# Exploring a nanobody interface with an RxLR effector

Our target is an RxLR effector protein from Phytophthora.

Target sequence: MKYWVSLKKSDKYVMEKLGLQGLQGQALRTHPKYKTLEKFWYKRESSELDDWFNEGLTLYGAWTRLKLDKVPSAQVMKTNEYKIYVHYVKKYDSMVYNFKNGIWQPPIEFGGTDAEIFAKVQVWAAANRPRWYVKEMLELDGLSKSELVANKFYKKFLDLTGKKP

Starting nanobody, numbered sequentially along the chain: QVQLQESGGGLVQAGGSLRLSCVASGRTDSLSYVVWFRQAPGKERKFVAAIWGRNIKYAESVKGRFTISRDNAKNTVHLQMNSLKPEDTAVYYCHSVSFSDMQDYWGKGTQVTVSS

A model of the two together, with the target as the first chain:
């Protein structure tokens, strides 16, 4: 499995090794080895996201690379590209959050569109990230409670989580 | 296993310059996201500068005097420190995080002493 990802083996190669060649649709999804193929796809995606991080791709950079800025807002959350973006946000957040207690400085982050920032806010709310993390990521440190609730992104976070400012 | 080593510290007169280096042994992705911290005696570690790809950030106290850069060919991050002041005296640490193994790494530090 890990060698297939690192050696950049094709879907065709992996499916042949798993005995899945020629299968499609329900026949593929019900095969006993289908879960192994899904693990290969997940690990390949995770490896690609590591490369994005290593090149310094910001969260908004990932949004634009995935062309989510070109998708109508009503459709964006239904795309596979959106799921990839959410995966990158979660990996990024887990790394930054896990090391904050080790005197880690706030992450380098550059702006984005309202749509991309609201997407991050939804990910943070679903993960129940603490208020300090969300304030830091939104560059809202030092604001009063009234200024915080006036910020539409932070207000959305509070609305989604029920937290006090 | 990733190991970080700082070098380039020393004693310098106020107004002088030093160039710090942080070299990683192991994977080249070990210097993807690097932060320089400094710690004066009896004080907490403080942020100095960070580099992540082409994204760069400086502490306000060092803007215009310090420059952070990355040499991917040598797997090295540099901190060029110009117009040094006595208040820059500290142990300087490089810190990196790796996305692929979810680990952070610290160097042992290099002493910078700026005499008045």
């Amino acid at each position: 499995m890990k060698y297939w990802v690192s050696l950049k083996k094709s879907d065709k190669y992996v499916m042949e090794k798993l005995g899945l060649q020629g299968l499609q649709g329900q026949a593929l999804r019900t095969h006993p080895k289908y879960k192994t193929l899904e693990k290969f796809w997940y690990k390949r995606e995770s490896s690609e996201l590591d490369d994005w991080f290593n090149e310094g791709l910001t969260l908004y950079g990932a949004w634009t690379r995935l062309k989510l800025d070109k998708v109508p807002s009503a459709q964006v959350m239904k795309t596979n590209e959106y799921k990839i973006y959410v995966h990158y946000v979660k990996k990024y957040d887990s790394m930054v959050y896990n090391f904050k207690n080790g005197i880690w400085q706030p992450p380098i982050e550059f702006g984005g569109t309202d749509a991309e920032i609201f997407a991050k806010v939804q990910v943070w709310a679903a993960a129940n990230r603490p208020r300090w993390y969300v304030k830091e990521m939104l560059e809202l440190d030092g604001l009063s409670k009234s200024e915080l609730v006036a910020n539409k992104f932070y207000k959305k976070f509070l609305d989604l989580t029920g937290k006090k400012p | 296993q990733v190991q970080l080593q700082e070098s380039g510290g020393g004693l310098v007169q106020a107004g002088g310059s030093l160039r710090l280096s942080c070299v990683a042994s192991g994977r080249t992705d070990s210097l993807s996201y690097v932060v320089w911290f400094r710690q004066a005696p009896g004080k907490e570690r403080k942020f100095v500068a960070a580099i992540w790809g082409r994204n760069i950030k400086y502490a306000e106290s060092v803007k215009g005097r310090f420059t952070i850069s990355r040499d991917n060919a040598k797997n090295t991050v540099h901190l060029q420190m110009n117009s040094l002041k006595p208040e820059d005296t500290a142990v300087y640490y490089c810190h990196s995080v790796s996305f692929s193994d979810m680990q952070d790494y610290w160097g042992k530090g290099t002493q910078v002493t700026v005499s008045s």

Every structure and binding outcome here comes from computation, with no experimental measurement behind it.

## 1. Tyr33 to Val and Met102 to Ser

We begin with two swaps in the binder. Tyr33, in CDR1, rests against the target's Phe53 and Ile108, and Met102, in CDR3, against its Ser94 and Met95. If you make both, predicted binding goes down.

Val33 keeps the target's Phe53 and trades Ile108 for Trp104, while Ser102 has no lasting contact. Smaller side chains probably cover less nonpolar surface, though we can't single out either swap. The starting design remains the current lead.

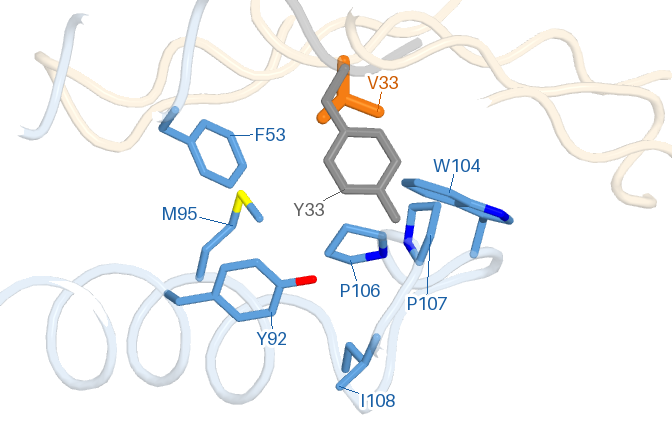
Tyr33 to Val near the target's Phe53, Trp104 and Ile108, with the old side chain gray, the new one orange and target residues blue. Throughout, dashed lines are the polar contacts of just the one model drawn; only those that persist from model to model count as bonds in the text.

## 2. Ser32 to Gly and Val35 to Ala

Both sit in CDR1, where Ser32 hydrogen-bonds to the target's Asn54 and Val35 grazes its Gln105. Once these swaps are in place, the binder is predicted to bind about as before.

Gly32 only brushes Asn54, and Ala35 loses touch with the target. That hydrogen bond seems dispensable here. We keep the current lead.

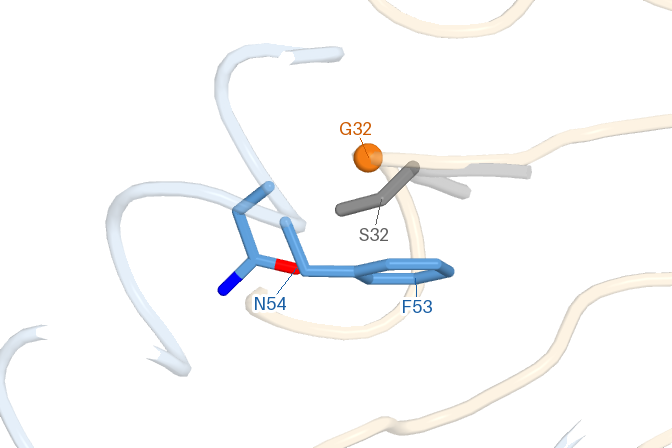
Ser32 to Gly, with the target's Phe53 and Asn54.

## 3. Ser98 to Asn

Ser98, in CDR3, just reaches the target's Met95. Asparagine at this position disfavors binding in the model.

Asn98 makes no stable contact, and the binder's neighboring Phe99 loses the target's Leu49. The larger side chain may nudge the loop, so serine stays.

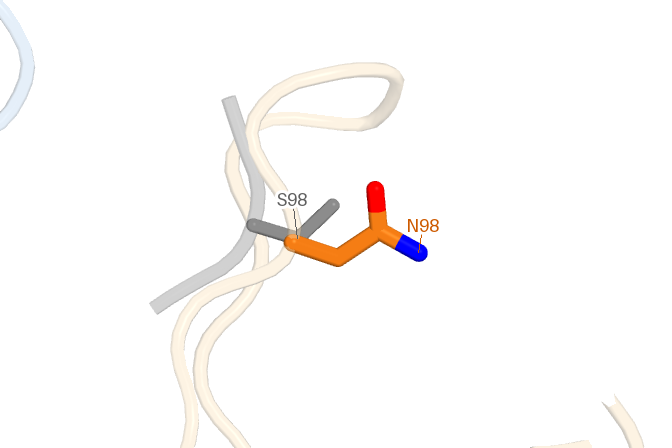
Ser98 to Asn, with no target residue near enough to draw.

## 4. Tyr33 to Arg

Back to the binder's Tyr33, lying against the target's Phe53 and Ile108. Arginine appears to impair predicted binding severely.

The model finds no reliable arrangement for the complex, so we have no new contacts to read. A charge probably suits this hydrophobic patch poorly. Together with the valine variant, that suggests the ring matters, and we keep it.

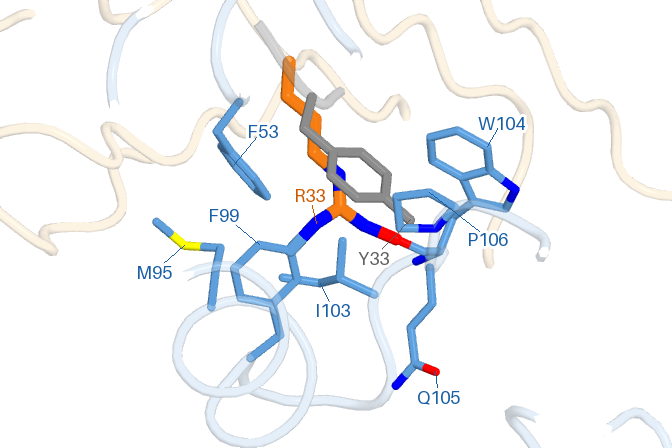
Tyr33 to Arg, with target residues including Phe53, Met95 and Trp104.

## 5. Trp52 to Tyr

Trp52, in CDR2, hydrogen-bonds to the backbone of the target's Phe53 and nestles among Phe53, Gly56, Leu57, Thr58, Tyr92 and Ile108. Swapping in tyrosine is expected to leave us a far weaker binder.

Again the placement is too uncertain to interpret. Tyrosine is aromatic, but likely can't reproduce both the indole's breadth and the position of its NH donor. Tryptophan stays.

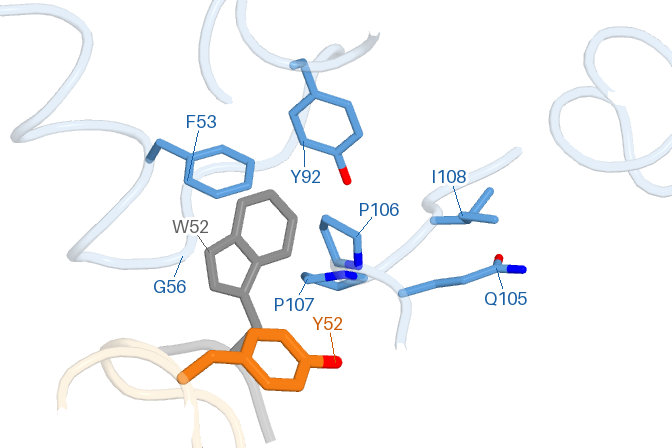
Trp52 to Tyr, with target residues including Phe53, Gly56 and Tyr92.

## 6. Ser100 to Ile and Met102 to Gln

In CDR3, Ser100 skims the target's Asp50, and Met102 leans on its Ser94 and Met95. What this pair does, basically, is reduce predicted binding.

Ile100 has no settled contact, Gln102 merely brushes the target's Asn98 and Phe99, and the binder's Phe99 loses the target's Leu49 and Tyr92. A polar residue at 102 may be the trouble, as in step 1, but neither step isolates it. We drop both swaps.

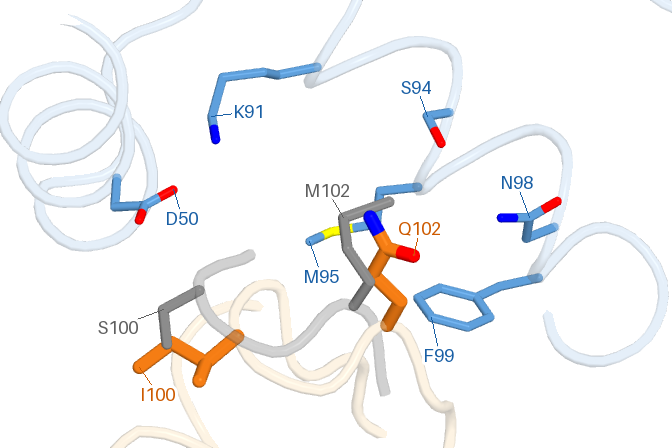
Ser100 to Ile and Met102 to Gln, with target residues including Asp50, Ser94 and Met95.

## 7. Ser100 to Lys

Now we change only the binder's Ser100, with its light touch on the target's Asp50. If you put lysine here, predicted binding stays roughly put.

Lys100 lies against Asp50, but no salt bridge appears, which may be why the opposite charge buys nothing. The current lead stands.

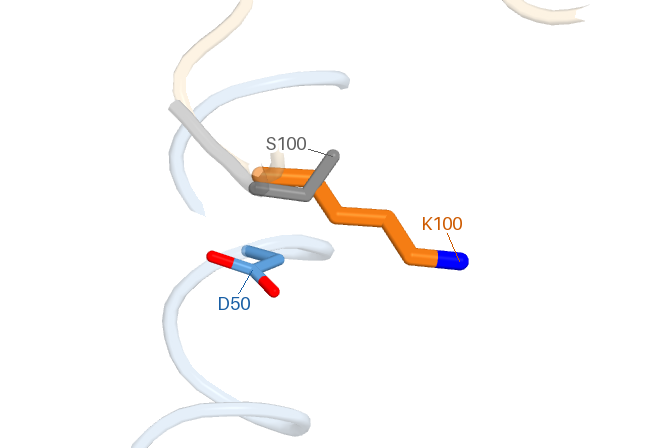
Ser100 to Lys beside the target's Asp50.

## 8. Gly53 to Thr

Gly53, in CDR2, sits just within reach of the target's Glu55 and Gly56. Once threonine is in place, the binder is predicted to bind much more loosely.

Yet Thr53 presses against both residues, and the binder's His95 gains the target's Ile103. The contacts don't explain the loss; perhaps this loop needs glycine's small size or backbone freedom. We keep glycine.

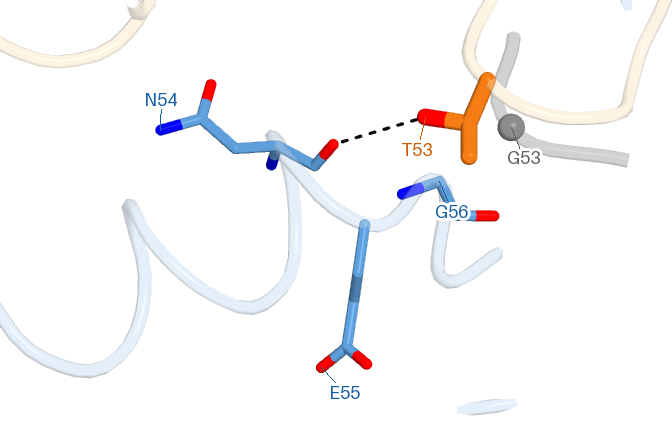
Gly53 to Thr, with the target's Asn54, Glu55 and Gly56.

## 9. Phe99 to Met

The binder's Phe99, in CDR3, sits among the target's Leu49, Asp50, Phe53, Tyr88, Lys91, Tyr92 and Met95. Methionine within this binding region favors predicted binding.

Met99 holds those partners apart from Leu49 and Met95, so extra contact isn't the explanation. A flexible hydrophobic chain may fit between these helices more comfortably than a rigid ring. This becomes the current lead.

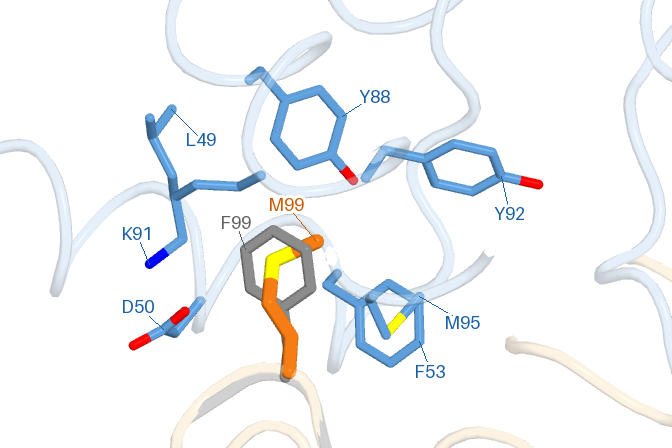
Phe99 to Met, with target residues including Phe53, Tyr88 and Tyr92.

## 10. Ser30 to Ile and Asp104 to Glu

Ser30, in CDR1, has no regular partner on the target, while Asp104, in CDR3, meets the target's Phe99. Together, the swaps appear to improve computed binding.

Ile30 still makes no lasting contact, Glu104 keeps the same partner, and the binder's Asn55 regains the target's Ile108, lost in step 9. Glutamate's reach could help, or isoleucine could influence CDR1's shape; we can't tell which. Both join Met99 in the current lead.

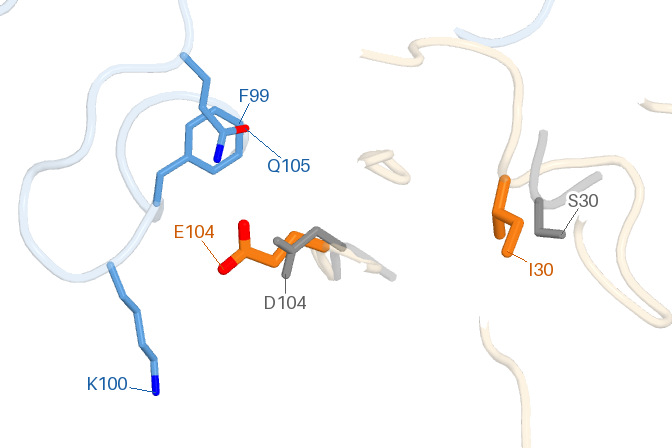
Ser30 to Ile and Asp104 to Glu, with the target's Phe99, Lys100 and Gln105.

## 11. Ser32 to Arg and Gly53 to Asn

The binder's Ser32 now hydrogen-bonds to the target's Asn54, backbone included, and its Gly53 grazes the target's Glu55 and Gly56. Swapping in this pair leaves a much weaker predicted binder.

No trustworthy docked structure emerges. Crowding is plausible, and step 8 casts suspicion on position 53, though arginine may contribute. Neither swap is kept.

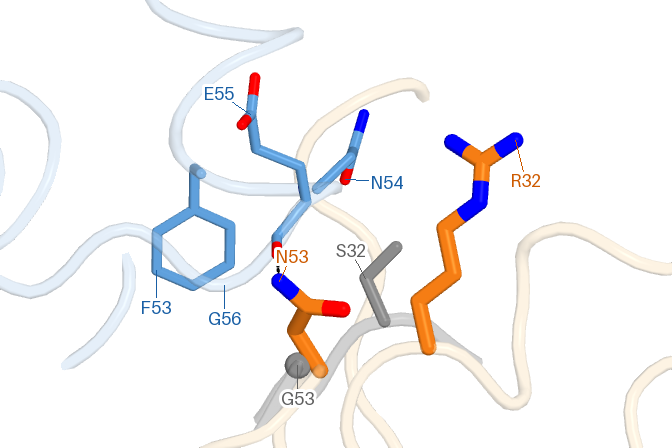
Ser32 to Arg and Gly53 to Asn, with the target's Phe53, Asn54, Glu55 and Gly56.

## 12. Glu104 to Tyr

The binder's Glu104 rests on the target's Phe99. What tyrosine does here is lower predicted binding.

Tyr104 contacts the target's Asn98 and Phe99 and hydrogen-bonds to their backbones, while the binder's Asn55 loses the target's Ile108. The ring may shift the binder, or the acid may be useful near the target's Lys100. Glutamate stays.

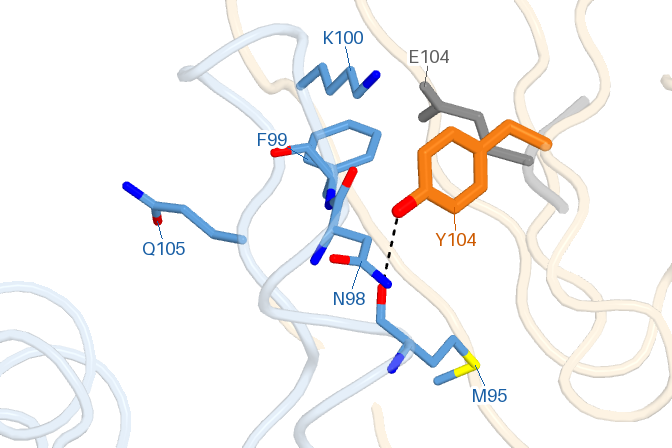
Glu104 to Tyr, with target residues including Asn98, Phe99 and Lys100.

## 13. Asn55 to Tyr and Met102 to Leu

Asn55, in CDR2, hydrogen-bonds to the backbone of the target's Gly56 and touches Ile108. The binder's Met102 covers the target's Ser94 and Met95. If you make both swaps, predicted binding hardly moves.

Tyr55 trades its partners for the target's Pro107. Leu102 preserves methionine's contacts, as serine and glutamine did not, suggesting that a hydrophobic chain suits this spot. The current lead is unchanged.

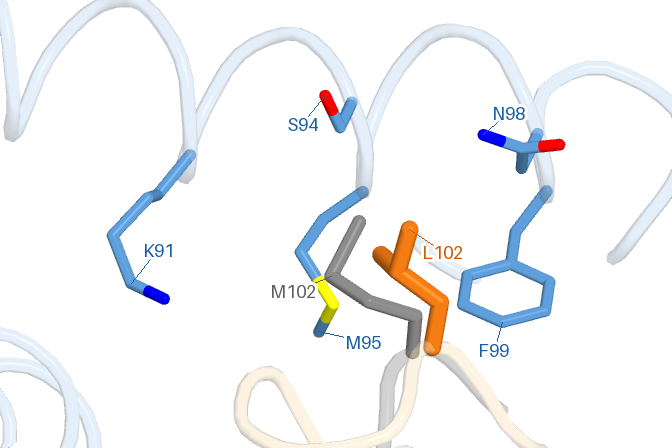
Met102 to Leu, with target residues including Ser94 and Met95.

## 14. Ser100 to Ala

In the current lead, Ser100 sits against the target's Asp50. Once it becomes alanine, the binder is expected to bind much as before.

Ala100 keeps that contact, so the hydroxyl seems unnecessary. The binder's Lys57 gains a hydrogen bond to the backbone of the target's Pro107, without evident benefit. We stay with serine.

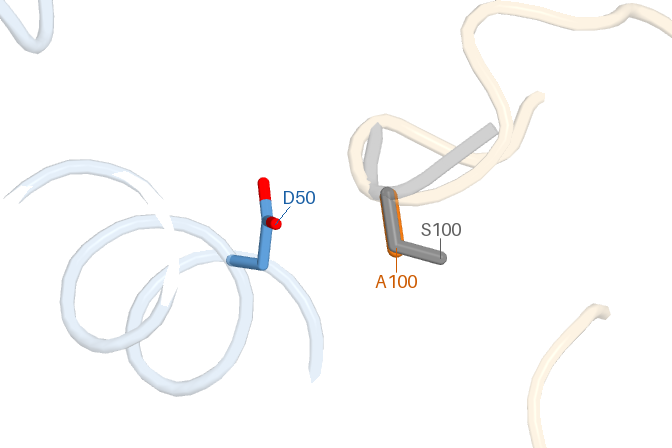
Ser100 to Ala beside the target's Asp50.

## 15. Asp29 to Arg

Asp29, in CDR1, lightly touches the target's Asn54. Arginine at this edge of the interface disfavors predicted binding.

Arg29 forms a salt bridge with the target's Asp51 and leans on Asn54, but the binder's Ser32 loses its hydrogen bond to that residue's backbone. Since Ser32 seemed dispensable in step 2, the contacts leave this result largely unexplained. Aspartate stays.

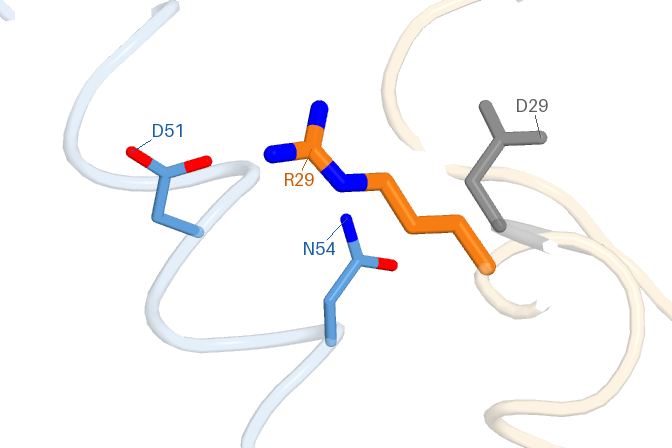
Asp29 to Arg, with the target's Asp51 and Asn54.

## 16. Ser100 to Ala and Gln103 to Arg

In CDR3, Ser100 touches the target's Asp50, while Gln103 has no consistent partner. This pair appears to have little effect on predicted binding.

Ala100 retains Asp50, and Arg103 only skims the target's Phe99, probably too peripheral to matter. We carry neither forward.

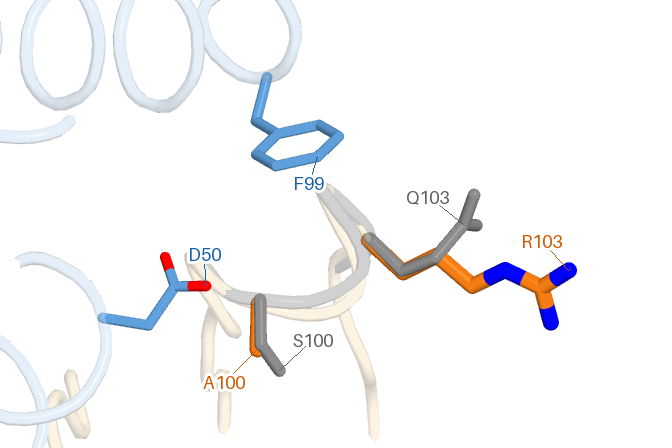
Ser100 to Ala and Gln103 to Arg, with the target's Asp50 and Phe99.

## 17. Asn55 to Tyr and Ser100 to Ala

The binder's Asn55 engages the target's Gly56 backbone and Ile108, and its Ser100 meets the target's Asp50. Swapping in both is predicted to leave an about equally good binder.

Ala100 keeps its contact, while Tyr55 gives up the hydrogen bond and grazes the target's Pro107. The binder's Tyr33 and Ala50 trade the target's Ile108 for Pro106 and Trp104, respectively, perhaps an even exchange. The current lead holds.

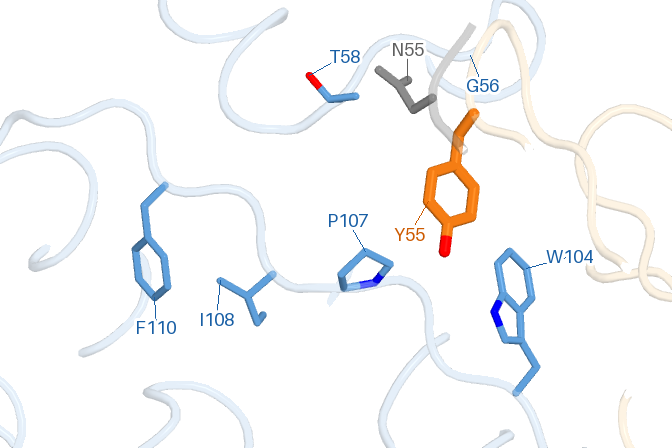
Asn55 to Tyr, with target residues including Gly56, Pro107 and Ile108.

## What this target wants

The best design overall comes from step 10, carrying Ser30 to Ile, Phe99 to Met and Asp104 to Glu. Its predicted binding is far better than at the start, with a confidently modelled interface.

Final sequence: QVQLQESGGGLVQAGGSLRLSCVASGRTDILSYVVWFRQAPGKERKFVAAIWGRNIKYAESVKGRFTISRDNAKNTVHLQMNSLKPEDTAVYYCHSVSMSDMQEYWGKGTQVTVSS

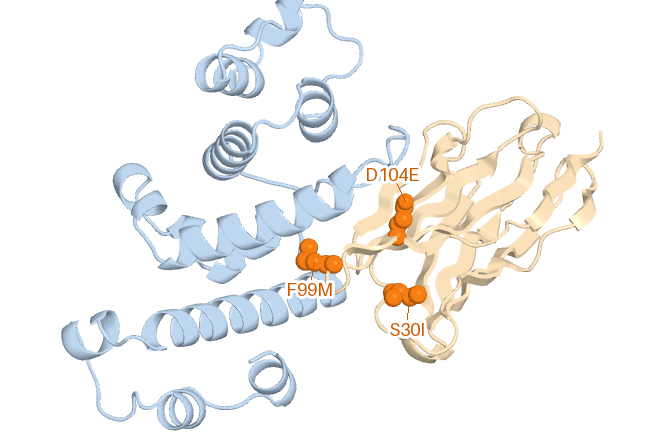
The final complex, with the target pale blue, the binder pale orange and side chains that differ from the start as orange spheres.

The predictions favor a hydrophobic core around the target's Phe53. On the binder, that means tryptophan at 52 for breadth and a backbone hydrogen bond, tyrosine at 33, and flexible methionine at 99 reaching the target's Tyr88 and Tyr92. They also favor glycine at binder position 53, serine at 98, an acid at 104 and, more tentatively, methionine or leucine at 102 against the target's Met95. Binder position 100 accepts serine, alanine or lysine, and 55 and 103 look tolerant in paired swaps.

The predictions argue against arginine at binder positions 29 and 33, a smaller ring at 52, a side chain at 53 and tyrosine at 104. Above all, they favor preserving the fit of the core, since an added hydrogen bond or salt bridge at its edge does not by itself raise predicted binding.